# Side-chain replacements in a minibinder for an Hsp90 ATPase activator homologue

The starting design is a 94-residue minibinder that lays its β-sheet against the strands of its target, the Activator of Hsp90 ATPase homologue 1/2-like C-terminal domain-containing protein from Streptomycetaceae.

Target sequence: MAVQHRLVRTRPDRVWAVLEDADCYAEWVVGTHLSRATDPRWPQEGSALTYQVKAGPFTYEGETVVRVHEPPDRLELEARAGDHVSARIAIQVRPWGEETLVILDEHPLRGRGWTFHNAAIDAVAQWRHRAMLARLAGVCEDGHRERP

Starting binder: MSDEQWKELFKLLMKLIEERLRAEGAKISFVTPEPPYIRKDYGPVLVEFEDGSWILVGIDKKRTIQINVKDSETSRKYAKLVKKIAEEAFERVA

Predicted structure:
Amino acid sequence: MAVQHRLVRTRPDRVWAVLEDADCYAEWVVGTHLSRATDPRWPQEGSALTYQVKAGPFTYEGETVVRVHEPPDRLELEARAGDHVSARIAIQVRPWGEETLVILDEHPLRGRGWTFHNAAIDAVAQWRHRAMLARLAGVCEDGHRERP
Amino acid sequence: MSDEQWKELFKLLMKLIEERLRAEGAKISFVTPEPPYIRKDYGPVLVEFEDGSWILVGIDKKRTIQINVKDSETSRKYAKLVKKIAEEAFERVA
């Protein structure tokens, strides 16, 4: 399992606001660009955002749907890459003193692929999740992005 | 607490969790093999179960204990025991 956690040096409501901002999604989700909400209800359950995935000269559209939205501390997203690949991204936001503990748990493919255990697949997933948390922390800790 | 007590707390906590949960029949998939105490003011221990659920025990030098779970029949079953173990580890090192 690719559960990762990180202490983020800002208050929990700042972290939560970043997670709820569809325009920020591409800043922390590795491999995505130019995210935007396609549904004015974002981040309500069932709403979606889109983003671009670049592969050499080609650009593909990906979509992420909100599956669980339990403010102020639980968000679960389903990210789709093409027709056959999806992942569930589960995020918990917990206070830790004046700072925030973020716990990220990403479940690969539902169905045949998710039961496979492979050291290389597990290592890539762990690297991706650590990178996502590091990017998320950077966005949250950047004072220039904070708006009243 | 001192830095040496902090390191000893992590070693004891991991040992007790593994011993006591396995004695209760839990099948656990572990967990940082070295304590992640690079941050001296926050220290997590992650316990993963075979069903993909987990318990994350957060502790600090101020004796904070925070239990976070991926909810399941398994994690609900063991969450109280893990909290009690963390409390006992603090008492033994203090």

Binder Y42, P44, L46, W54 and L56 cover target V3, H5, L7, W96 and I103, while binder D60, T64 and Q66 gather around target W96. Binder R39 and K70 form salt bridges with target E99 and D105, respectively.

All structures and outcomes here come from computed models of the complex, not from measurements. Each candidate is built on and compared with the baseline, the best design so far.

## P44D, E48Q and L56I

This candidate ranks far lower, with no reliable pose. In the baseline, binder P44 and L56 both rest on target H5, L56 also reaches I103, and E48 only grazes M1 and V3. Aspartate may be costly to bury here, and isoleucine branches closer to the backbone than leucine.

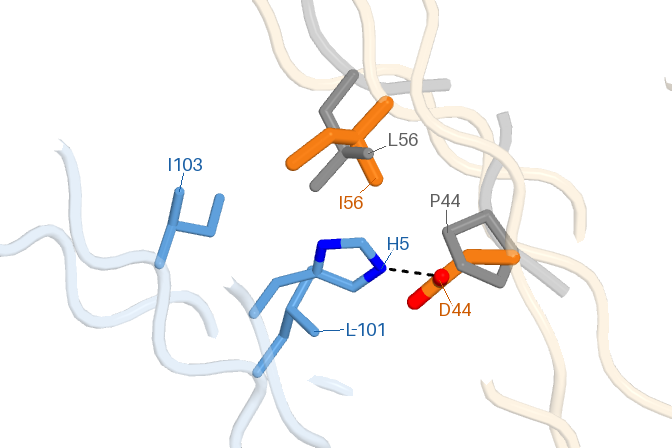
L56I and P44D near target H5, L101 and I103, with old side chains gray, new ones orange and target residues blue. The close-ups each come from a single predicted structure, whose polar contacts are dashed; the discussion ignores those that don't recur across predictions.

## L46A, N68D and Y78L

Predicted affinity is much lower, and the binder's placement is uncertain. Alanine shortens the side chain covering target V3. Binder N68 hydrogen-bonds to target R94 but also lies against I103, where a charge could be unwelcome. Binder Y78 has no stable target contact to lose.

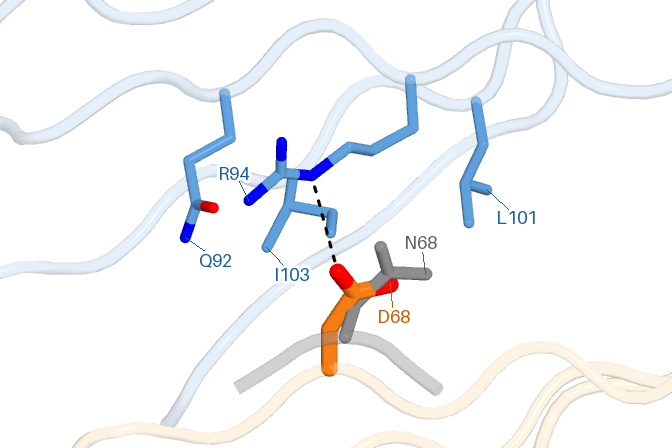
N68D with target Q92, R94, L101 and I103.

## R39H, L46V and D60E

The modelled interface deteriorates sharply. Binder H39 still touches target L7 and removes a like-charge pairing with R9, but gives up the E99 salt bridge. Binder V46 keeps target V3, and E60 gains a hydrogen bond to W96. The lost bridge may contribute, as may binder K70 no longer packing against target H107.

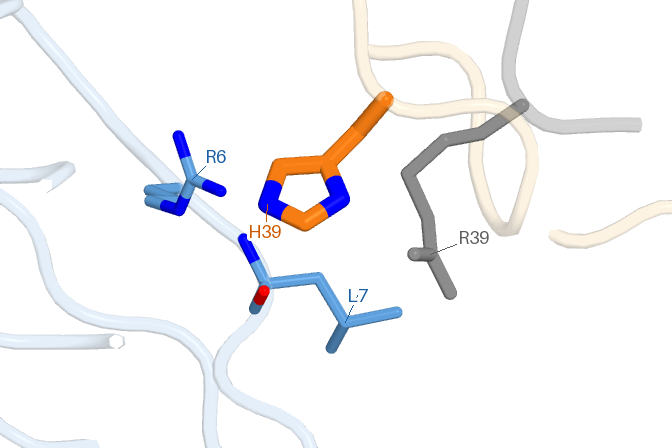
R39H near target R6 and L7, with the old binder superimposed on the new pose.

## L9V, Y42I and K84R

The result ranks far worse. Binder I42 meets target L7 and W96 just as tyrosine does, and helix positions 9 and 84 make no lasting target contact before or after. The contacts leave the drop unexplained.

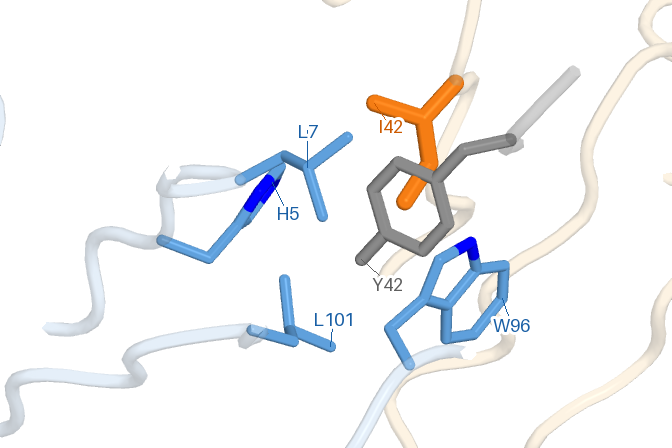
Y42I among target H5, L7, W96 and L101.

## P44L, W54Y, D60I and Q66M

These replacements rank much lower and yield no dependable pose. Binder W54 normally spans target V3 and I103 while hydrogen-bonding to D105, a reach tyrosine may not match. Methionine cannot repeat binder Q66's hydrogen bond to the target P95 backbone. The residues touching target H5 and W96 from positions 44 and 60 change too, so no single cause emerges.

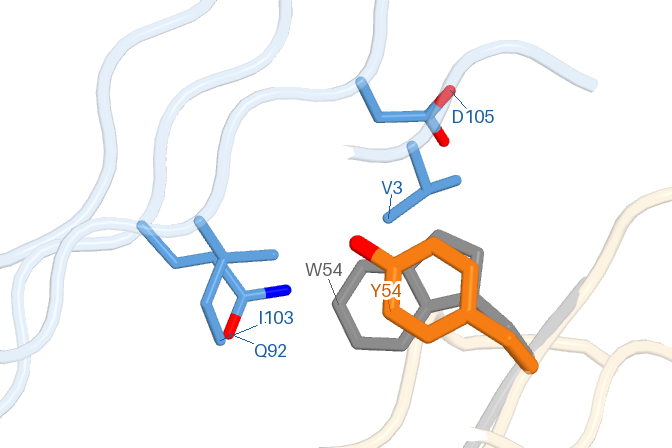
W54Y near target V3, Q92, I103 and D105, with the variant overlaid on the earlier pose.

## G58F, Q66M and K70Q

Predicted affinity falls a long way. Where glycine hardly reaches target W96, binder F58 contacts H5, W96, L101 and I103, and M66 adds R94 and L101. However, the backbone bonds to target P95 and Q92 disappear, and binder Q70 trades the D105 salt bridge for a hydrogen bond while losing H107. Added bulk may be displacing the sheet.

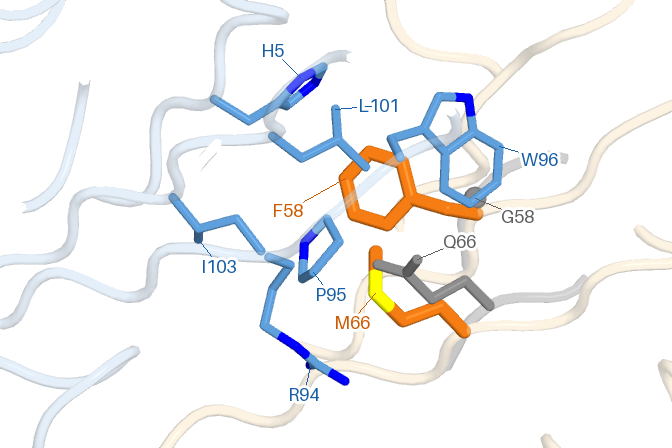
Q66M and G58F beside target H5, R94, P95, W96, L101 and I103.

## K40R, Y42I and P44F

This candidate ranks higher and becomes the baseline. Binder P44 touches only target H5, whereas F44 reaches H5, L7, W96 and L101. Binder I42 retains L7 and W96, R40 has no consistent partner, and K70 stops packing on target H107. An aromatic ring filling a largely hydrophobic patch is the likeliest explanation, although P44F is not tested alone.

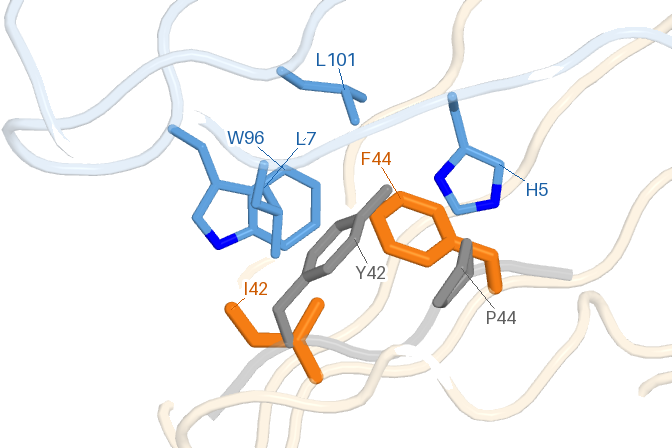
Y42I and P44F against target H5, L7, W96 and L101.

## R40V, W54K and G58W

The design ranks far worse, and its pose is unresolved. Lysine could in principle pair with target D105, but lacks the broad ring that binder W54 lays across V3 and I103. Tryptophan at 58 may crowd target W96, while R40 has no regular contact to give up.

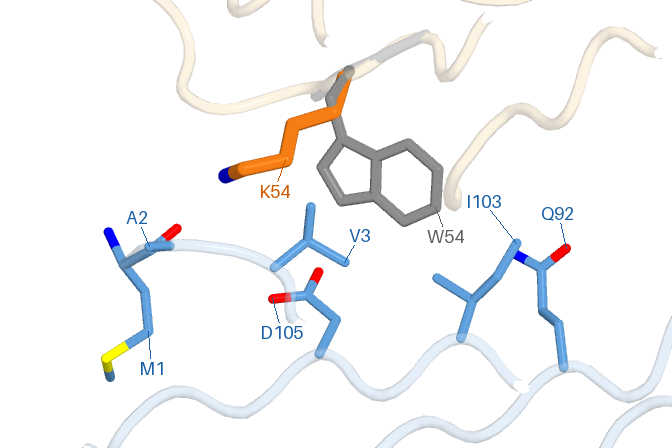
W54K by target M1, A2, V3, Q92, I103 and D105, with the variant placed on the earlier pose.

## E34P, Y37K, I42L and K70E

Here the modelled interface deteriorates badly. Binder E70 puts a negative charge beside target D105 in place of a salt bridge, which is probably repulsive. P34 loses glutamate's contact with target H5, position 37 stays unengaged, and L42 keeps L7 and W96. Binder F44 also slips off target L7, and N68 off R94.

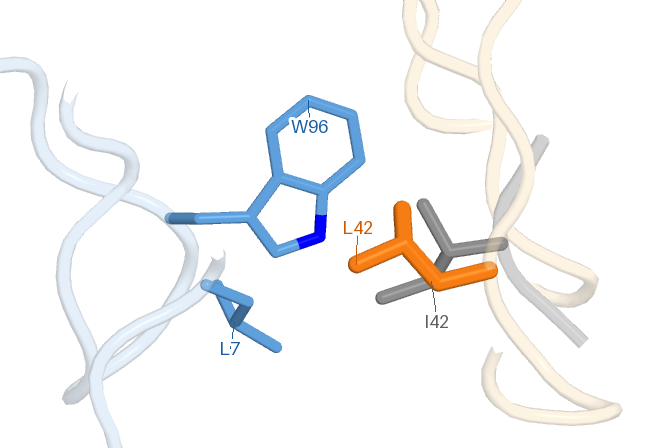
I42L next to target L7 and W96.

## R40H, I59R and Q66E

The ranking is much lower, with no convincing pose. Glutamate cannot donate the hydrogen bond that binder Q66 gives the target P95 backbone. Binder I59 only brushes target W96, so arginine there might instead disturb the binder's own fold. Position 40 has no steady partner in the baseline.

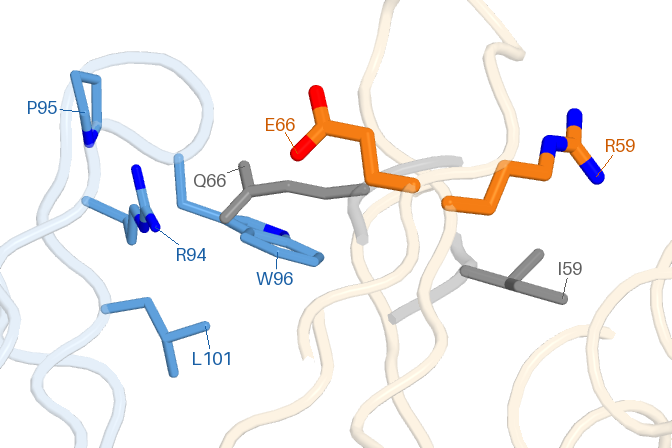
Q66E and I59R near target R94, P95, W96 and L101.

## L46M, D60T and Q66I

Predicted affinity is far lower, and no pose is trustworthy. Binder D60 and Q66 both lie against target W96, and their β-branched replacements may fit it poorly. Methionine also reshapes the contact with target V3. Which change matters is unclear.

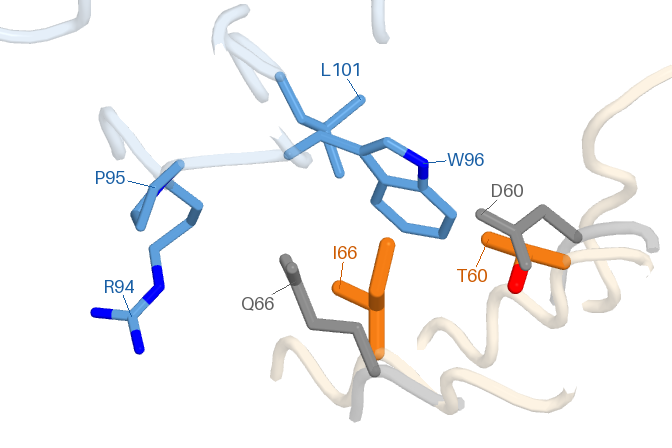
Q66I and D60T near target R94, P95, W96 and L101, with the variant superimposed on the earlier pose.

## R40M, L56Y and N68Y

This combination ranks far worse. Binder Y56 adds target V3 and a hydrogen bond to H5, while Y68 exchanges the R94 hydrogen bond for packing on W96 and L101. M40 stays unengaged. Although binder R39 gains target L7, I42 and F44 both lose it, and L46 loses V3. The two tyrosines together may lever that strand away.

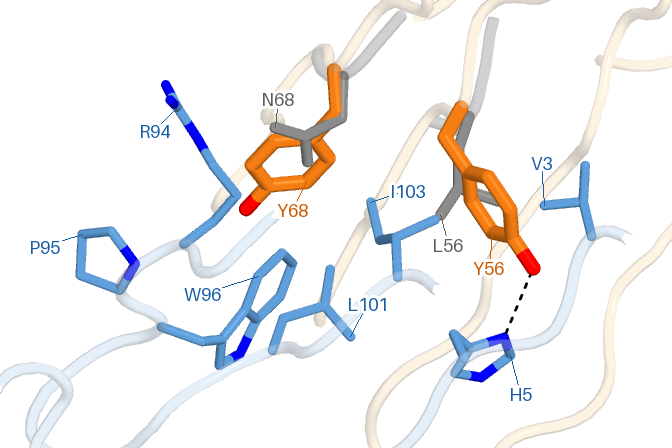
N68Y and L56Y with target V3, H5, R94, P95, W96, L101 and I103.

## E34D, P36E, N68F and V69K

The modelled interface improves greatly, and this becomes the baseline. Binder F68 gives up asparagine's hydrogen bond but covers target R94, W96, L101 and I103. D34 adds a hydrogen bond to target H5, K69 keeps the backbone bond to Q92, and E36 makes no steady contact.

Binder D71 gains a salt bridge with target R74, while the R39–E99, T64–W96 and Q66–P95 binder–target contacts go. Wider packing and the new polar contacts plausibly outweigh these losses. Tyrosine at 68 reaches the same four residues in a much poorer candidate, so that coverage alone is insufficient.

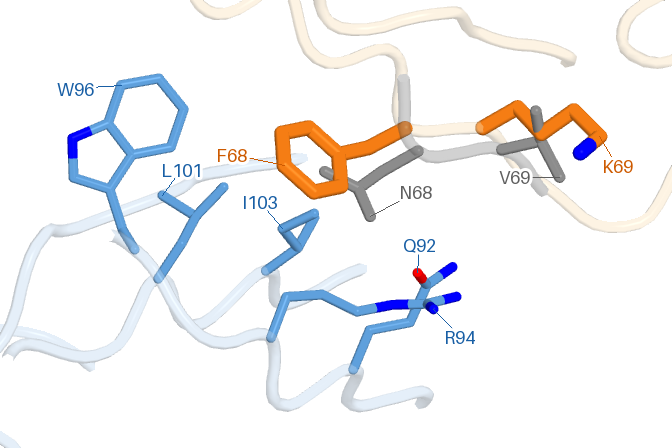
N68F and V69K against target Q92, R94, W96, L101 and I103.

## I42K, F44K and W54M

The candidate ranks much lower and finds no reliable pose. Two lysines replace the binder residues covering target L7 and W96, presumably a poor match for that hydrophobic surface. Methionine cannot supply binder W54's hydrogen bond to target D105.

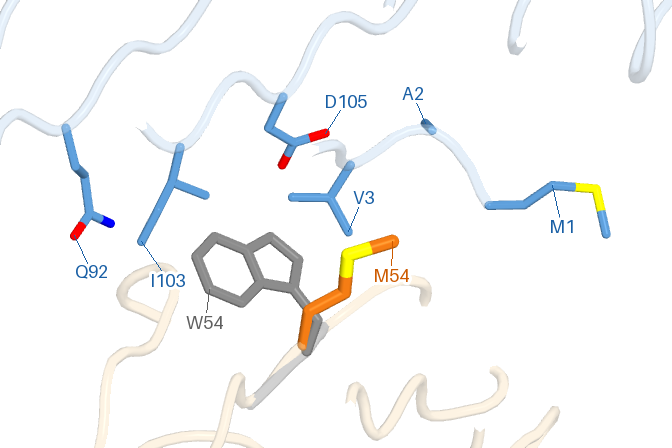
W54M near target M1, A2, V3, Q92, I103 and D105, with the variant overlaid on the earlier pose.

## D34E, R40K and F44L

Predicted affinity drops steeply. Binder E34 loses target H5, and K40 lacks the E99 salt bridge that R40 makes in this baseline. L44 keeps target H5, W96 and L101 but misses L7, as do binder I42 and Y37's hydrogen bond. Even chemically conservative replacements seem able to loosen this edge.

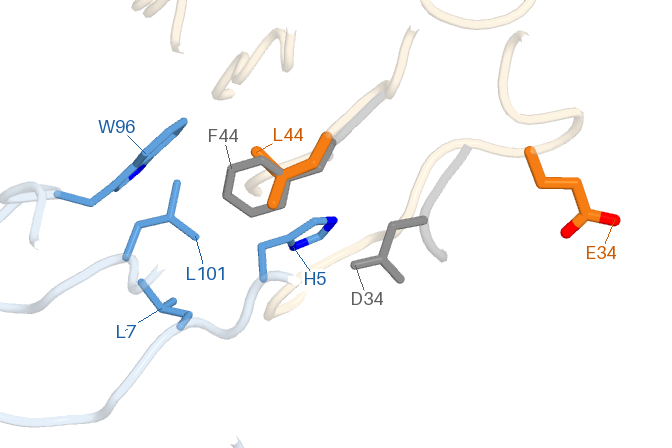
F44L and D34E beside target H5, L7, W96 and L101.

## F30I, F68L and D71E

This one ranks lower. Binder L68 retains target R94, L101 and I103 but falls short of W96, and E71 loses the R74 salt bridge. Position 30 has no stable target contact either way, and binder D34 leaves target H5. Any of these losses could contribute.

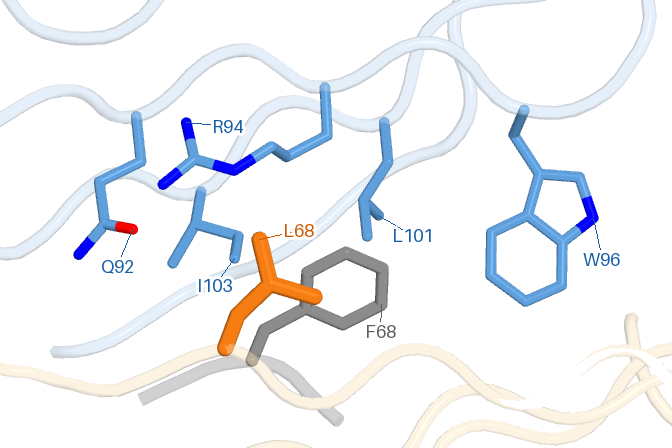
F68L with target Q92, R94, W96, L101 and I103.

## What this target wants from a binder

The best design carries E34D, P36E, K40R, Y42I, P44F, N68F and V69K. It ranks far above the start, with a confidently predicted interface.

Final binder: MSDEQWKELFKLLMKLIEERLRAEGAKISFVTPDPEYIRRDIGFVLVEFEDGSWILVGIDKKRTIQIFKKDSETSRKYAKLVKKIAEEAFERVA

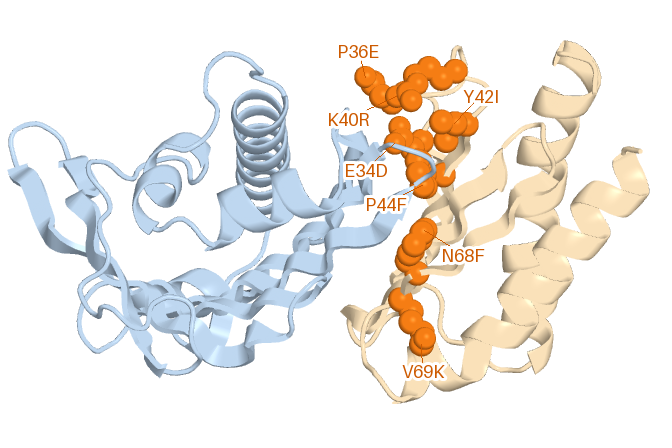
The final complex, with the target pale blue, the binder pale orange and side chains that differ from the start as orange spheres.

The predictions favor hydrophobic coverage of the target's strands, with phenylalanines at binder positions 44 and 68 both contacting target W96 and L101. Binder I42 adds target L7, while L46, W54 and L56 cover V3, H5 and I103. W54 also hydrogen-bonds to target D105, and every candidate replacing it lacks a reliable pose.

Around this core, the models favor polar partners: binder D34 for target H5, Y37 for the L7 backbone, R40 for E99 and D71 for R74. Binder Q66 stays against target W96, and position 69 bonds to Q92 through its backbone.

The predictions argue against charges at binder 42, 44 or 54, an acid facing target D105, and aromatic bulk at binder 56 or 58, where added contacts come with losses elsewhere. Because every candidate combines replacements, these preferences remain inferences.